Interviewer: The target is the Holliday junction branch migration complex subunit RuvA from Campylobacter jejuni: MVVGIEGIITKKEPTFIIVKCASGLSYGIFISLFCSAKIQTQEKHEFFITQIIKEDSNKFYGFLDKDEQKMFEMLLKVNGVGANTAMAVCSSLDVNSFYKALSLGDESVLKKVPGIGPKSAKRIIVELSDTKTKLENVSDDKSEALAALLTLGFKQEKIISVLASAQATGTSELIKEALKKLG

The starting antibody Fv, numbered sequentially along each chain, is: VH: QVQLVQSGAEVKKPGSSVKVSCKASGGTLSNLAFSWVRQAPGQGLEYLGWIVLDFGDEKYNEKFKGRVTITADKSTSTAYMELSSLRSEDTAVYYCARTDDEDIIFKSELDYWGQGTMVTVSS VL: DVVMTQSPLSLPVTLGQPASISCRSSQSLLYFNGDTLLYWFQQRPGQSPRRLIYKASNRDSGVPDRFSGSGSGTDFTLKISRVEAEDVGVYYCMQGLDDPATFGQGTKLEIK

A model of the two together, with the target as the first chain:
Amino acid sequence: MVVGIEGIITKKEPTFIIVKCASGLSYGIFISLFCSAKIQTQEKHEFFITQIIKEDSNKFYGFLDKDEQKMFEMLLKVNGVGANTAMAVCSSLDVNSFYKALSLGDESVLKKVPGIGPKSAKRIIVELSDTKTKLENVSDDKSEALAALLTLGFKQEKIISVLASAQATGTSELIKEALKKLG
Amino acid sequence: QVQLVQSGAEVKKPGSSVKVSCKASGGTLSNLAFSWVRQAPGQGLEYLGWIVLDFGDEKYNEKFKGRVTITADKSTSTAYMELSSLRSEDTAVYYCARTDDEDIIFKSELDYWGQGTMVTVSS
Amino acid sequence: DVVMTQSPLSLPVTLGQPASISCRSSQSLLYFNGDTLLYWFQQRPGQSPRRLIYKASNRDSGVPDRFSGSGSGTDFTLKISRVEAEDVGVYYCMQGLDDPATFGQGTKLEIK
Repeated sequence: MVVGIEGIITKKEPTFIIVKCASGLSYGIFISLFCSAKIQTQEKHEFFITQIIKEDSNKFYGFLDKDEQKMFEMLLKVNGVGANTAMAVCSSLDVNSFYKALSLGDESVLKKVPGIGPKSAKRIIVELSDTKTKLENVSDDKSEALAALLTLGFKQEKIISVLASAQATGTSELIKEALKKLG
Repeated sequence: QVQLVQSGAEVKKPGSSVKVSCKASGGTLSNLAFSWVRQAPGQGLEYLGWIVLDFGDEKYNEKFKGRVTITADKSTSTAYMELSSLRSEDTAVYYCARTDDEDIIFKSELDYWGQGTMVTVSS
Repeated sequence: DVVMTQSPLSLPVTLGQPASISCRSSQSLLYFNGDTLLYWFQQRPGQSPRRLIYKASNRDSGVPDRFSGSGSGTDFTLKISRVEAEDVGVYYCMQGLDDPATFGQGTKLEIK
């Protein structure tokens, strides 16, 4: 199972690159448009790899950012969302915008992805809006702040929305910032 | 292997409706689109519309202005196309087609085709 | 709607000679995942259409290697390196980017 590839980019298309490794091997790697915007040919990069193997294919999906890889893998969990749909979403929404859309239940941002219809967008948002999934992708400090604010009696949807945009660091400062907005 | 078997030929009068079925076997159907395409005698191919089975998204060619309805029954792996207010120019072979792909964004790849159903509209 | 324009509409060819069919779309068929959503179909006399090429250049399983697709953006070509008697039929390009999909007018390939 390939989990990482490091090498020099020898060819670049908008969502596909070839990386030549020190071993002399070259690998084709599919990437998002956001990843593509951060790299150029002849640069050396290390990519996190999600390898997808089917009967007639073996494809590498590459990410510079572990959080983008997690977003991609989370999207793959939805029935009817394969690697092409997941990469299309990763090319349309950055990680922060994606989690904001989940926290707000905002399917309208997914409808902007060509090929995703209104009912499909809603189902993707609903299936990924599980509280456990949202909490797995927040920092330890934000998780602690969420727990404290729930204990104080605030509604979970409002807390998640406020914490998603919060700029403070540390549990105490996050709670303080959130209380100002929750009121 | 995906196989698509369509219902038999039909002769209809103008103003009536026709409902053509397409039964799929093989492959997975949960997130696939069934598409309908027609071909008038001596003419080219014309796309009618599609439906995504599990999610329920559907799209129609506006040329038909609400005369076409595409439905599906997941439990029997069967898609249906109903064309209402038939006219003589609706005389054509009607094909169902689909893609055996697990991705919802690829609905019109049409790698599998039914045998076609001749619909004749005459008075 | 995306308009698909094929040329020629009629293509008589001598057996064993190459054939080339052009298809032009009224807009780019590039999807932002990098795929070009252009497809080629063959319809032999009395038969259902059969897909030959998907995503501009990928030959379907079971399609002879004498068939190839090329092009990007708005200009596409289907080539047959050596025409055989079984290649008689009508060839269609189709775009899958804008809903609903649209076909070219068809190119009728005949043996001289």

Designer: All structures and binding changes here are computed predictions, not measurements.

Interviewer: How does heavy-chain Ile105Ala stack up against the starting reference?

Designer: Behind it in predicted binding. This CDR-H3 isoleucine rests against target Asn84, Thr85 and Gly115. Alanine gives up that packing for a backbone hydrogen bond to Thr85, and heavy-chain Glu102 loses its salt bridge to target Lys54. Either loss could matter, and the reference stays.

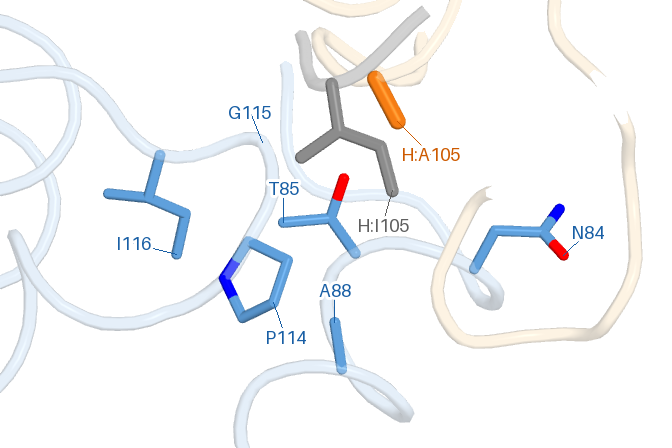
Heavy-chain Ile105Ala near target Asn84, Thr85 and Gly115, with the old side chain gray, the new one orange and target residues blue. These views use one predicted model apiece and draw its polar contacts as dashes; the text goes by what most predictions agree on, which may be fewer bonds.

Interviewer: Is binding stronger or weaker with heavy-chain Ile105Ala/Phe106Glu plus light-chain Tyr31Asn?

Designer: Weaker, the model predicts. In the reference, heavy-chain Ile105 and Phe106 both touch target Asn84, while light-chain Tyr31 in CDR-L1 lies against target Ala88 and Pro114. Removing so much nonpolar surface may be costly, but this design cannot be placed reliably, so its contacts are unknown.

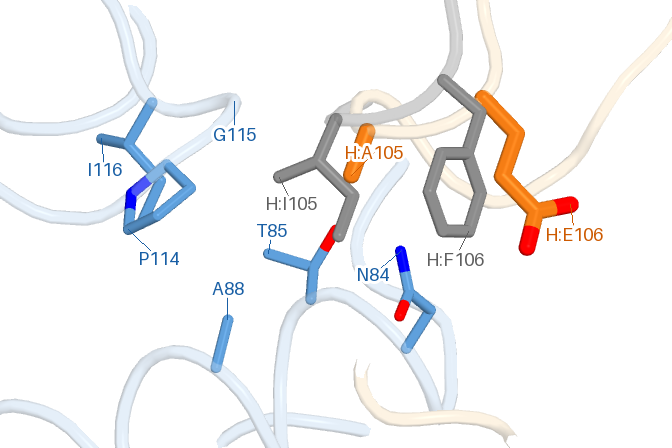
Heavy-chain Ile105Ala/Phe106Glu near target Asn84, Thr85 and Gly115.

Interviewer: Characterise the outcome of heavy-chain Asp54Asn/Gly56Lys/Ile105Met.

Designer: Greatly impaired predicted binding. In CDR-H2, Asp54 was grazing target Asn79 and Arg123, and Gly56 target Lys119. Removing an acid and adding a base near positive residues is plausibly unfavorable. However, the Ile105 packing is also at stake, and no dependable structure emerges to clarify the cause.

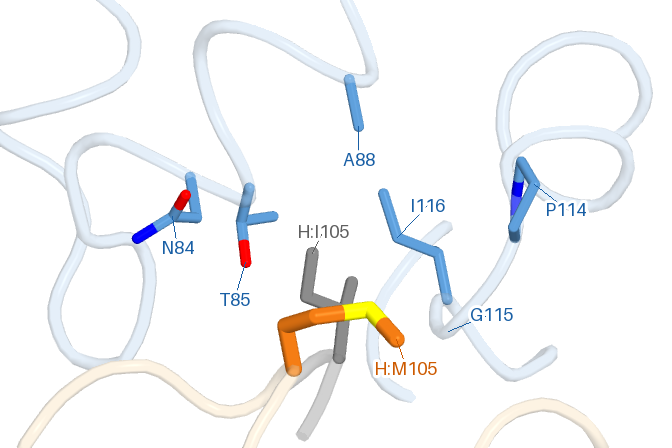
Heavy-chain Ile105Met beside target Asn84, Thr85 and Gly115.

Interviewer: Where does heavy-chain Ser30Lys/Asp54Glu with light-chain Asn33Gly stand against the reference?

Designer: Far ahead in predicted binding, so all three mutations enter the new reference. Heavy-chain Glu54, longer than aspartate, forms a salt bridge with target Arg123, while heavy-chain Lys30 in CDR-H1 makes no lasting contact. The backbone hydrogen bond at light-chain position 33 switches from target Thr15 to Lys59.

Nearby, light-chain Asp35 gains a salt bridge to that lysine, and light-chain Tyr31 and Phe32 gain packing against target Asn84 and Met87 respectively, although heavy-chain Asp103 loses some contacts. Glycine's flexibility may let CDR-L1 settle differently, but no mutation can take sole credit.

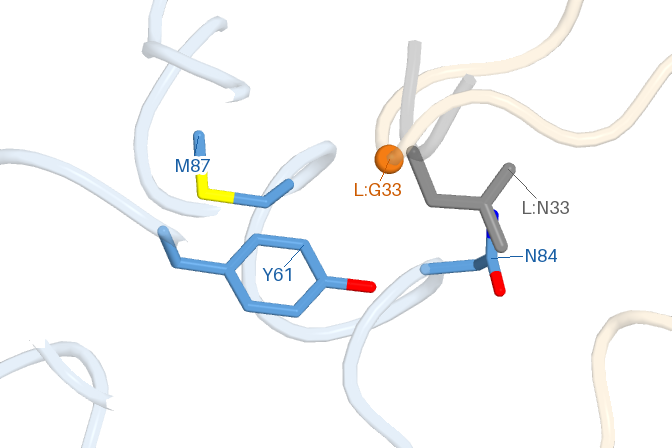
Light-chain Asn33Gly near target Tyr61, Asn84 and Met87, with the old binder laid onto the new pose.

Interviewer: Stronger or weaker for light-chain Phe32Tyr?

Designer: Neither; predicted binding is about equal, and the reference keeps phenylalanine. Both rings sit against target Leu33, Met87, Ala88 and Ser91. Tyrosine also reaches target Thr15 and Pro114 without evident benefit, suggesting that the shared ring does the useful work.

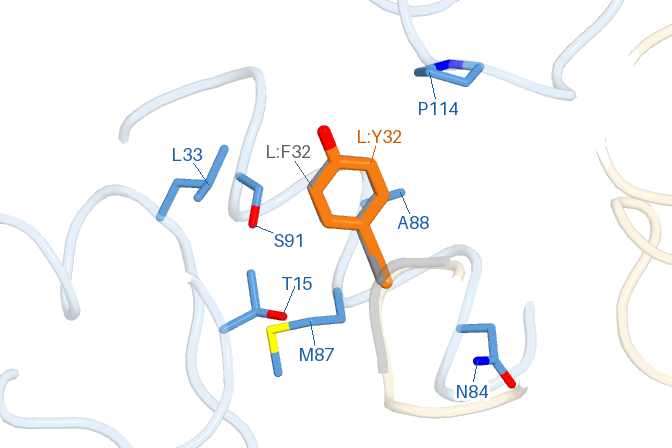
Light-chain Phe32Tyr among target Thr15, Leu33, Met87, Ala88, Ser91 and Pro114.

Interviewer: What does heavy-chain Ile105Ala do in the current reference?

Designer: It improves predicted binding and is carried forward. Alanine again trades side-chain packing for a backbone hydrogen bond to target Thr85, but this time heavy-chain Glu102 keeps its salt bridge. Light-chain Phe32 gains contact with target Pro114, while light-chain Tyr31 and Asp35 lose some packing. The smaller residue may suit the rearranged interface: a mutation's effect depends on what surrounds it.

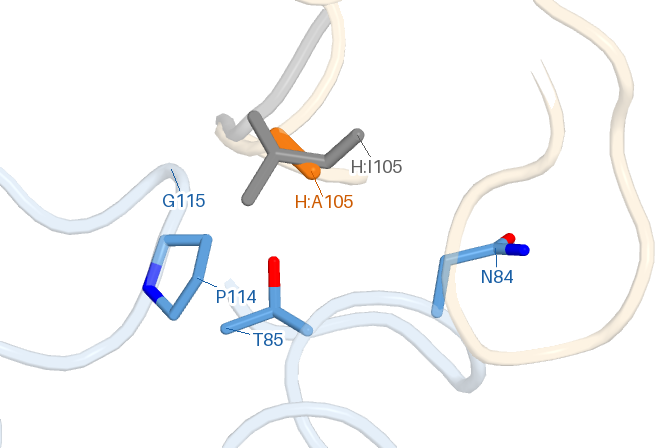
Heavy-chain Ile105Ala beside target Asn84, Thr85, Pro114 and Gly115.

Interviewer: How does heavy-chain Ala105Ser with light-chain Phe32Met/Asp35His compare with that new reference?

Designer: Far behind in modelled binding. Serine adds a hydrogen bond to target Thr85, but methionine retains only target Ala88 from the ring's broad footprint. Histidine hydrogen-bonds to target Lys59 where aspartate made a salt bridge. The light-chain losses probably outweigh any gain, though the mutations are not separated.

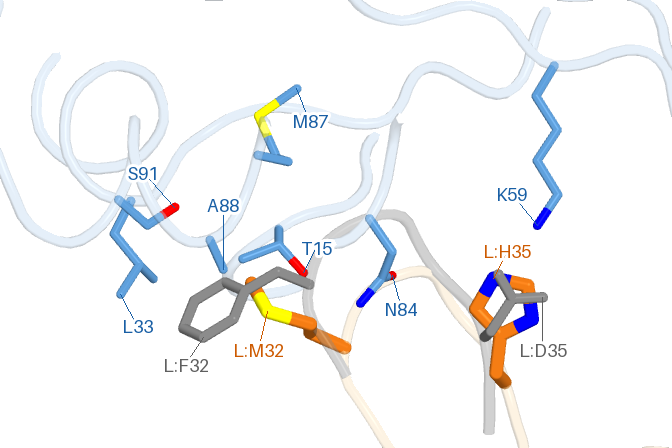
Light-chain Phe32Met/Asp35His near target Leu33, Lys59, Met87 and Ala88.

Interviewer: Pick the word for heavy-chain Asp103Lys with light-chain Phe32Leu/Asp35Tyr: stronger or weaker?

Designer: Much weaker, by prediction, with no trustworthy placement. Heavy-chain Asp103 in CDR-H3 hydrogen-bonds to the backbone of target Gly82, Asn84 and Thr85. A carboxylate suits backbone NH groups, whereas lysine cannot accept their hydrogen bonds. The light chain also gives up its Phe32 ring and the acid paired with target Lys59.

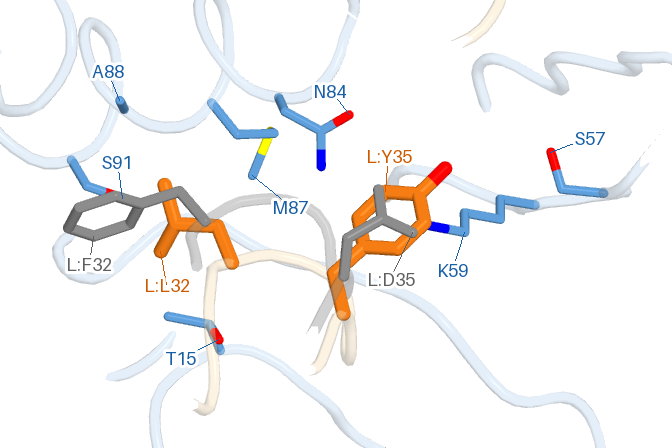
Light-chain Phe32Leu/Asp35Tyr laid onto the earlier design's pose, near target Lys59, Asn84 and Met87.

Interviewer: Describe the effect of heavy-chain Asn31Asp/Gly56Ser/Asp103Gly.

Designer: Predicted binding is severely impaired. Asn31 and Gly56 only skim the target in the reference, so the likeliest cause is losing the Asp103 side chain and its bonds to the target backbone. That remains an inference, as the new arrangement is uncertain.

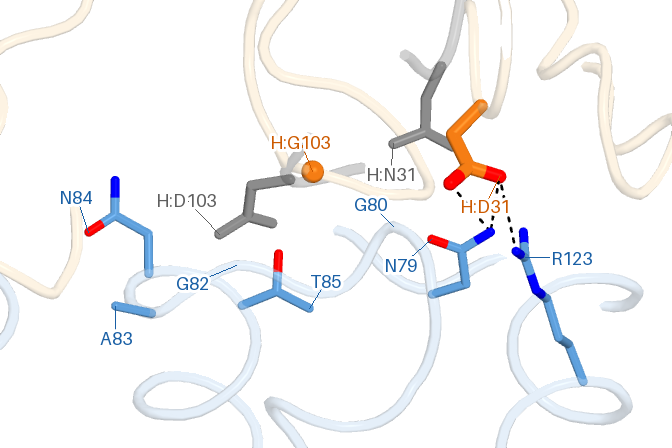
Heavy-chain Asn31Asp/Asp103Gly near target Asn79, Gly80, Gly82, Asn84 and Thr85.

Interviewer: How does heavy-chain Phe55Asp/Glu102Asp with light-chain Asp35Gly stack up?

Designer: Far behind the reference in predicted binding. Heavy-chain Asp55 replaces ring packing against target Arg123 with a salt bridge, and hydrogen-bonds to target Ser120. But the shorter heavy-chain Asp102 scarcely reaches target Lys54, and light-chain Gly35 cannot pair with target Lys59. The new polar contacts apparently do not repay those losses.

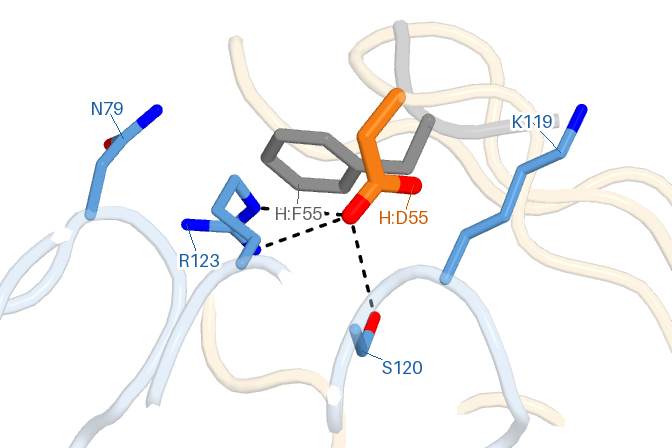
Heavy-chain Phe55Asp beside target Asn79, Lys119, Ser120 and Arg123.

Interviewer: Is heavy-chain Gly56Leu/Asp103Thr with light-chain Asp35Ser stronger or weaker?

Designer: Binding is expected to be much weaker. Threonine and serine can hydrogen-bond, but lack the charge that the aspartates present to the target's Gly82 region and Lys59. Leucine also adds bulk near target Lys119. Without a reliable structure, these are only possible causes.

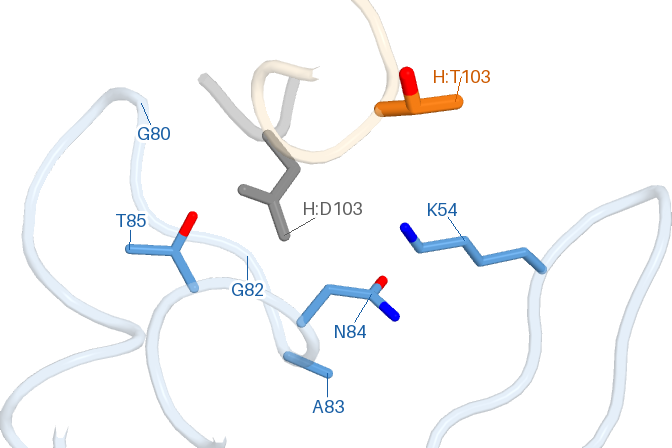
Heavy-chain Asp103Thr laid onto the earlier design's pose, near target Gly82, Asn84 and Thr85.

Interviewer: Characterise heavy-chain Glu102Asn/Asp103His with light-chain Gly33Tyr.

Designer: Heavily impaired binding in the model, which settles on no clear pose. CDR-H3 loses the acids that engage target Lys54 and the backbone around target Asn84. Tyrosine might also disturb CDR-L1, where glycine's backbone bonds to target Lys59.

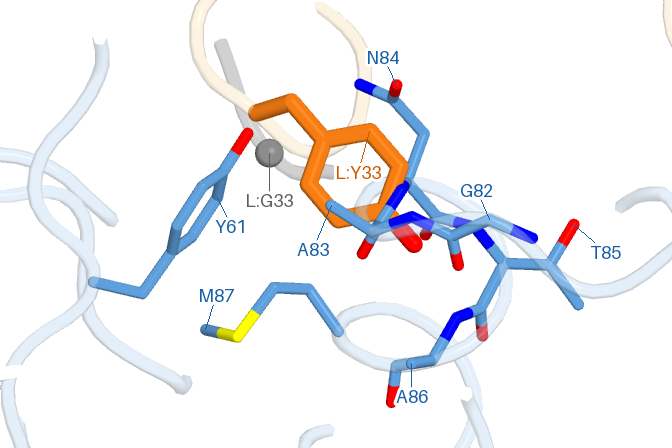
Light-chain Gly33Tyr laid onto the earlier design's pose, near target Tyr61, Asn84 and Met87.

Interviewer: Where does heavy-chain Gly56Tyr/Ala105Val/Phe106Ser land against the reference?

Designer: Far behind on computed binding. Tyr56 makes a backbone hydrogen bond to target Lys119, and Val105 restores isoleucine-like packing but drops the backbone bond to target Thr85. Ser106 loses the ring's contact with target Asn84, which also loses its bond to the light-chain Phe32 backbone. Disruption around that asparagine may explain the decline.

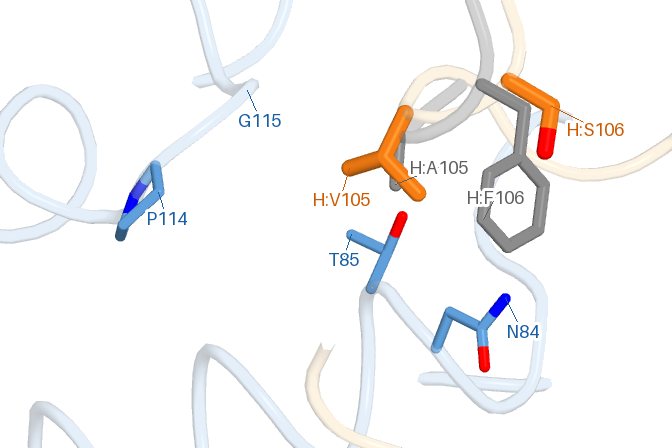
Heavy-chain Ala105Val/Phe106Ser beside target Asn84, Thr85, Pro114 and Gly115.

Interviewer: Stronger or weaker with heavy-chain Asp57Ile/Phe106Met and light-chain Gly33Lys?

Designer: Much weaker, as predicted. Heavy-chain Asp57 in CDR-H2 hydrogen-bonds to the backbone of target Lys119 and Ser120 and to that serine's side chain, which isoleucine's side chain cannot do. The other mutations alter residues touching target Asn84 and Lys59, and the complex is too uncertain to apportion blame.

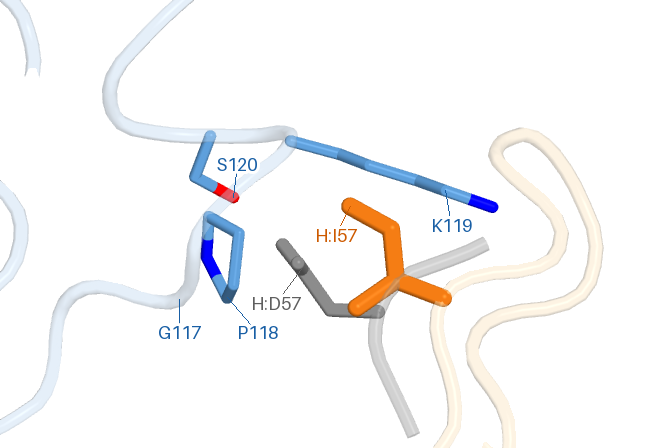
Heavy-chain Asp57Ile laid onto the earlier design's pose, near target Gly117, Pro118, Lys119 and Ser120.

Interviewer: Which design comes out best overall?

Designer: The one carrying heavy-chain Ser30Lys/Asp54Glu/Ile105Ala and light-chain Asn33Gly. Its interface is confidently modelled, and its predicted binding is far better than at the start: VH: QVQLVQSGAEVKKPGSSVKVSCKASGGTLKNLAFSWVRQAPGQGLEYLGWIVLEFGDEKYNEKFKGRVTITADKSTSTAYMELSSLRSEDTAVYYCARTDDEDIAFKSELDYWGQGTMVTVSS VL: DVVMTQSPLSLPVTLGQPASISCRSSQSLLYFGGDTLLYWFQQRPGQSPRRLIYKASNRDSGVPDRFSGSGSGTDFTLKISRVEAEDVGVYYCMQGLDDPATFGQGTKLEIK

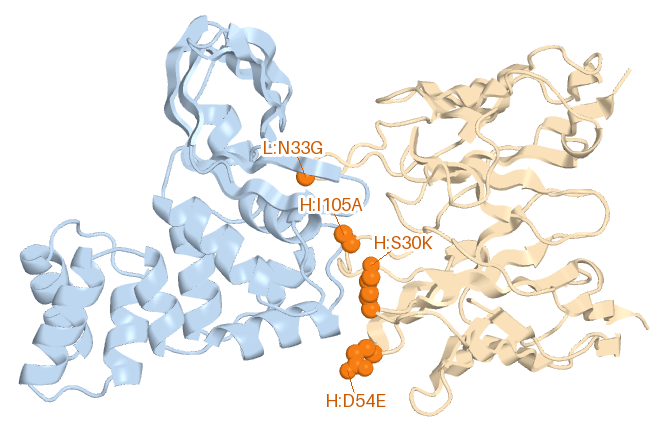
The whole final complex, with the target pale blue, the binder pale orange and side chains that differ from the start as orange spheres.

Interviewer: What does this target want from a binder?

Designer: The predictions favor well-placed acids. Aspartates at heavy-chain 57 and 103 engage the target backbone around Ser120 and Asn84 respectively, while heavy-chain Glu102 and light-chain Asp35 pair with target Lys54 and Lys59. They also favor aromatic packing: phenylalanine or tyrosine at light-chain 32 against target Leu33, Met87 and Ala88, supported by light-chain Tyr31 and heavy-chain Phe55 and Phe106.

Heavy-chain Lys30 and Glu54 with light-chain Gly33 are favored as a set, and a small alanine at heavy-chain 105 helps only once they are present. Avoid neutralising, reversing or shortening the interface acids, or stripping away the rings, even in exchange for new hydrogen bonds. Those warnings come from combined mutations, so the overall pattern is firmer than the case for any single position.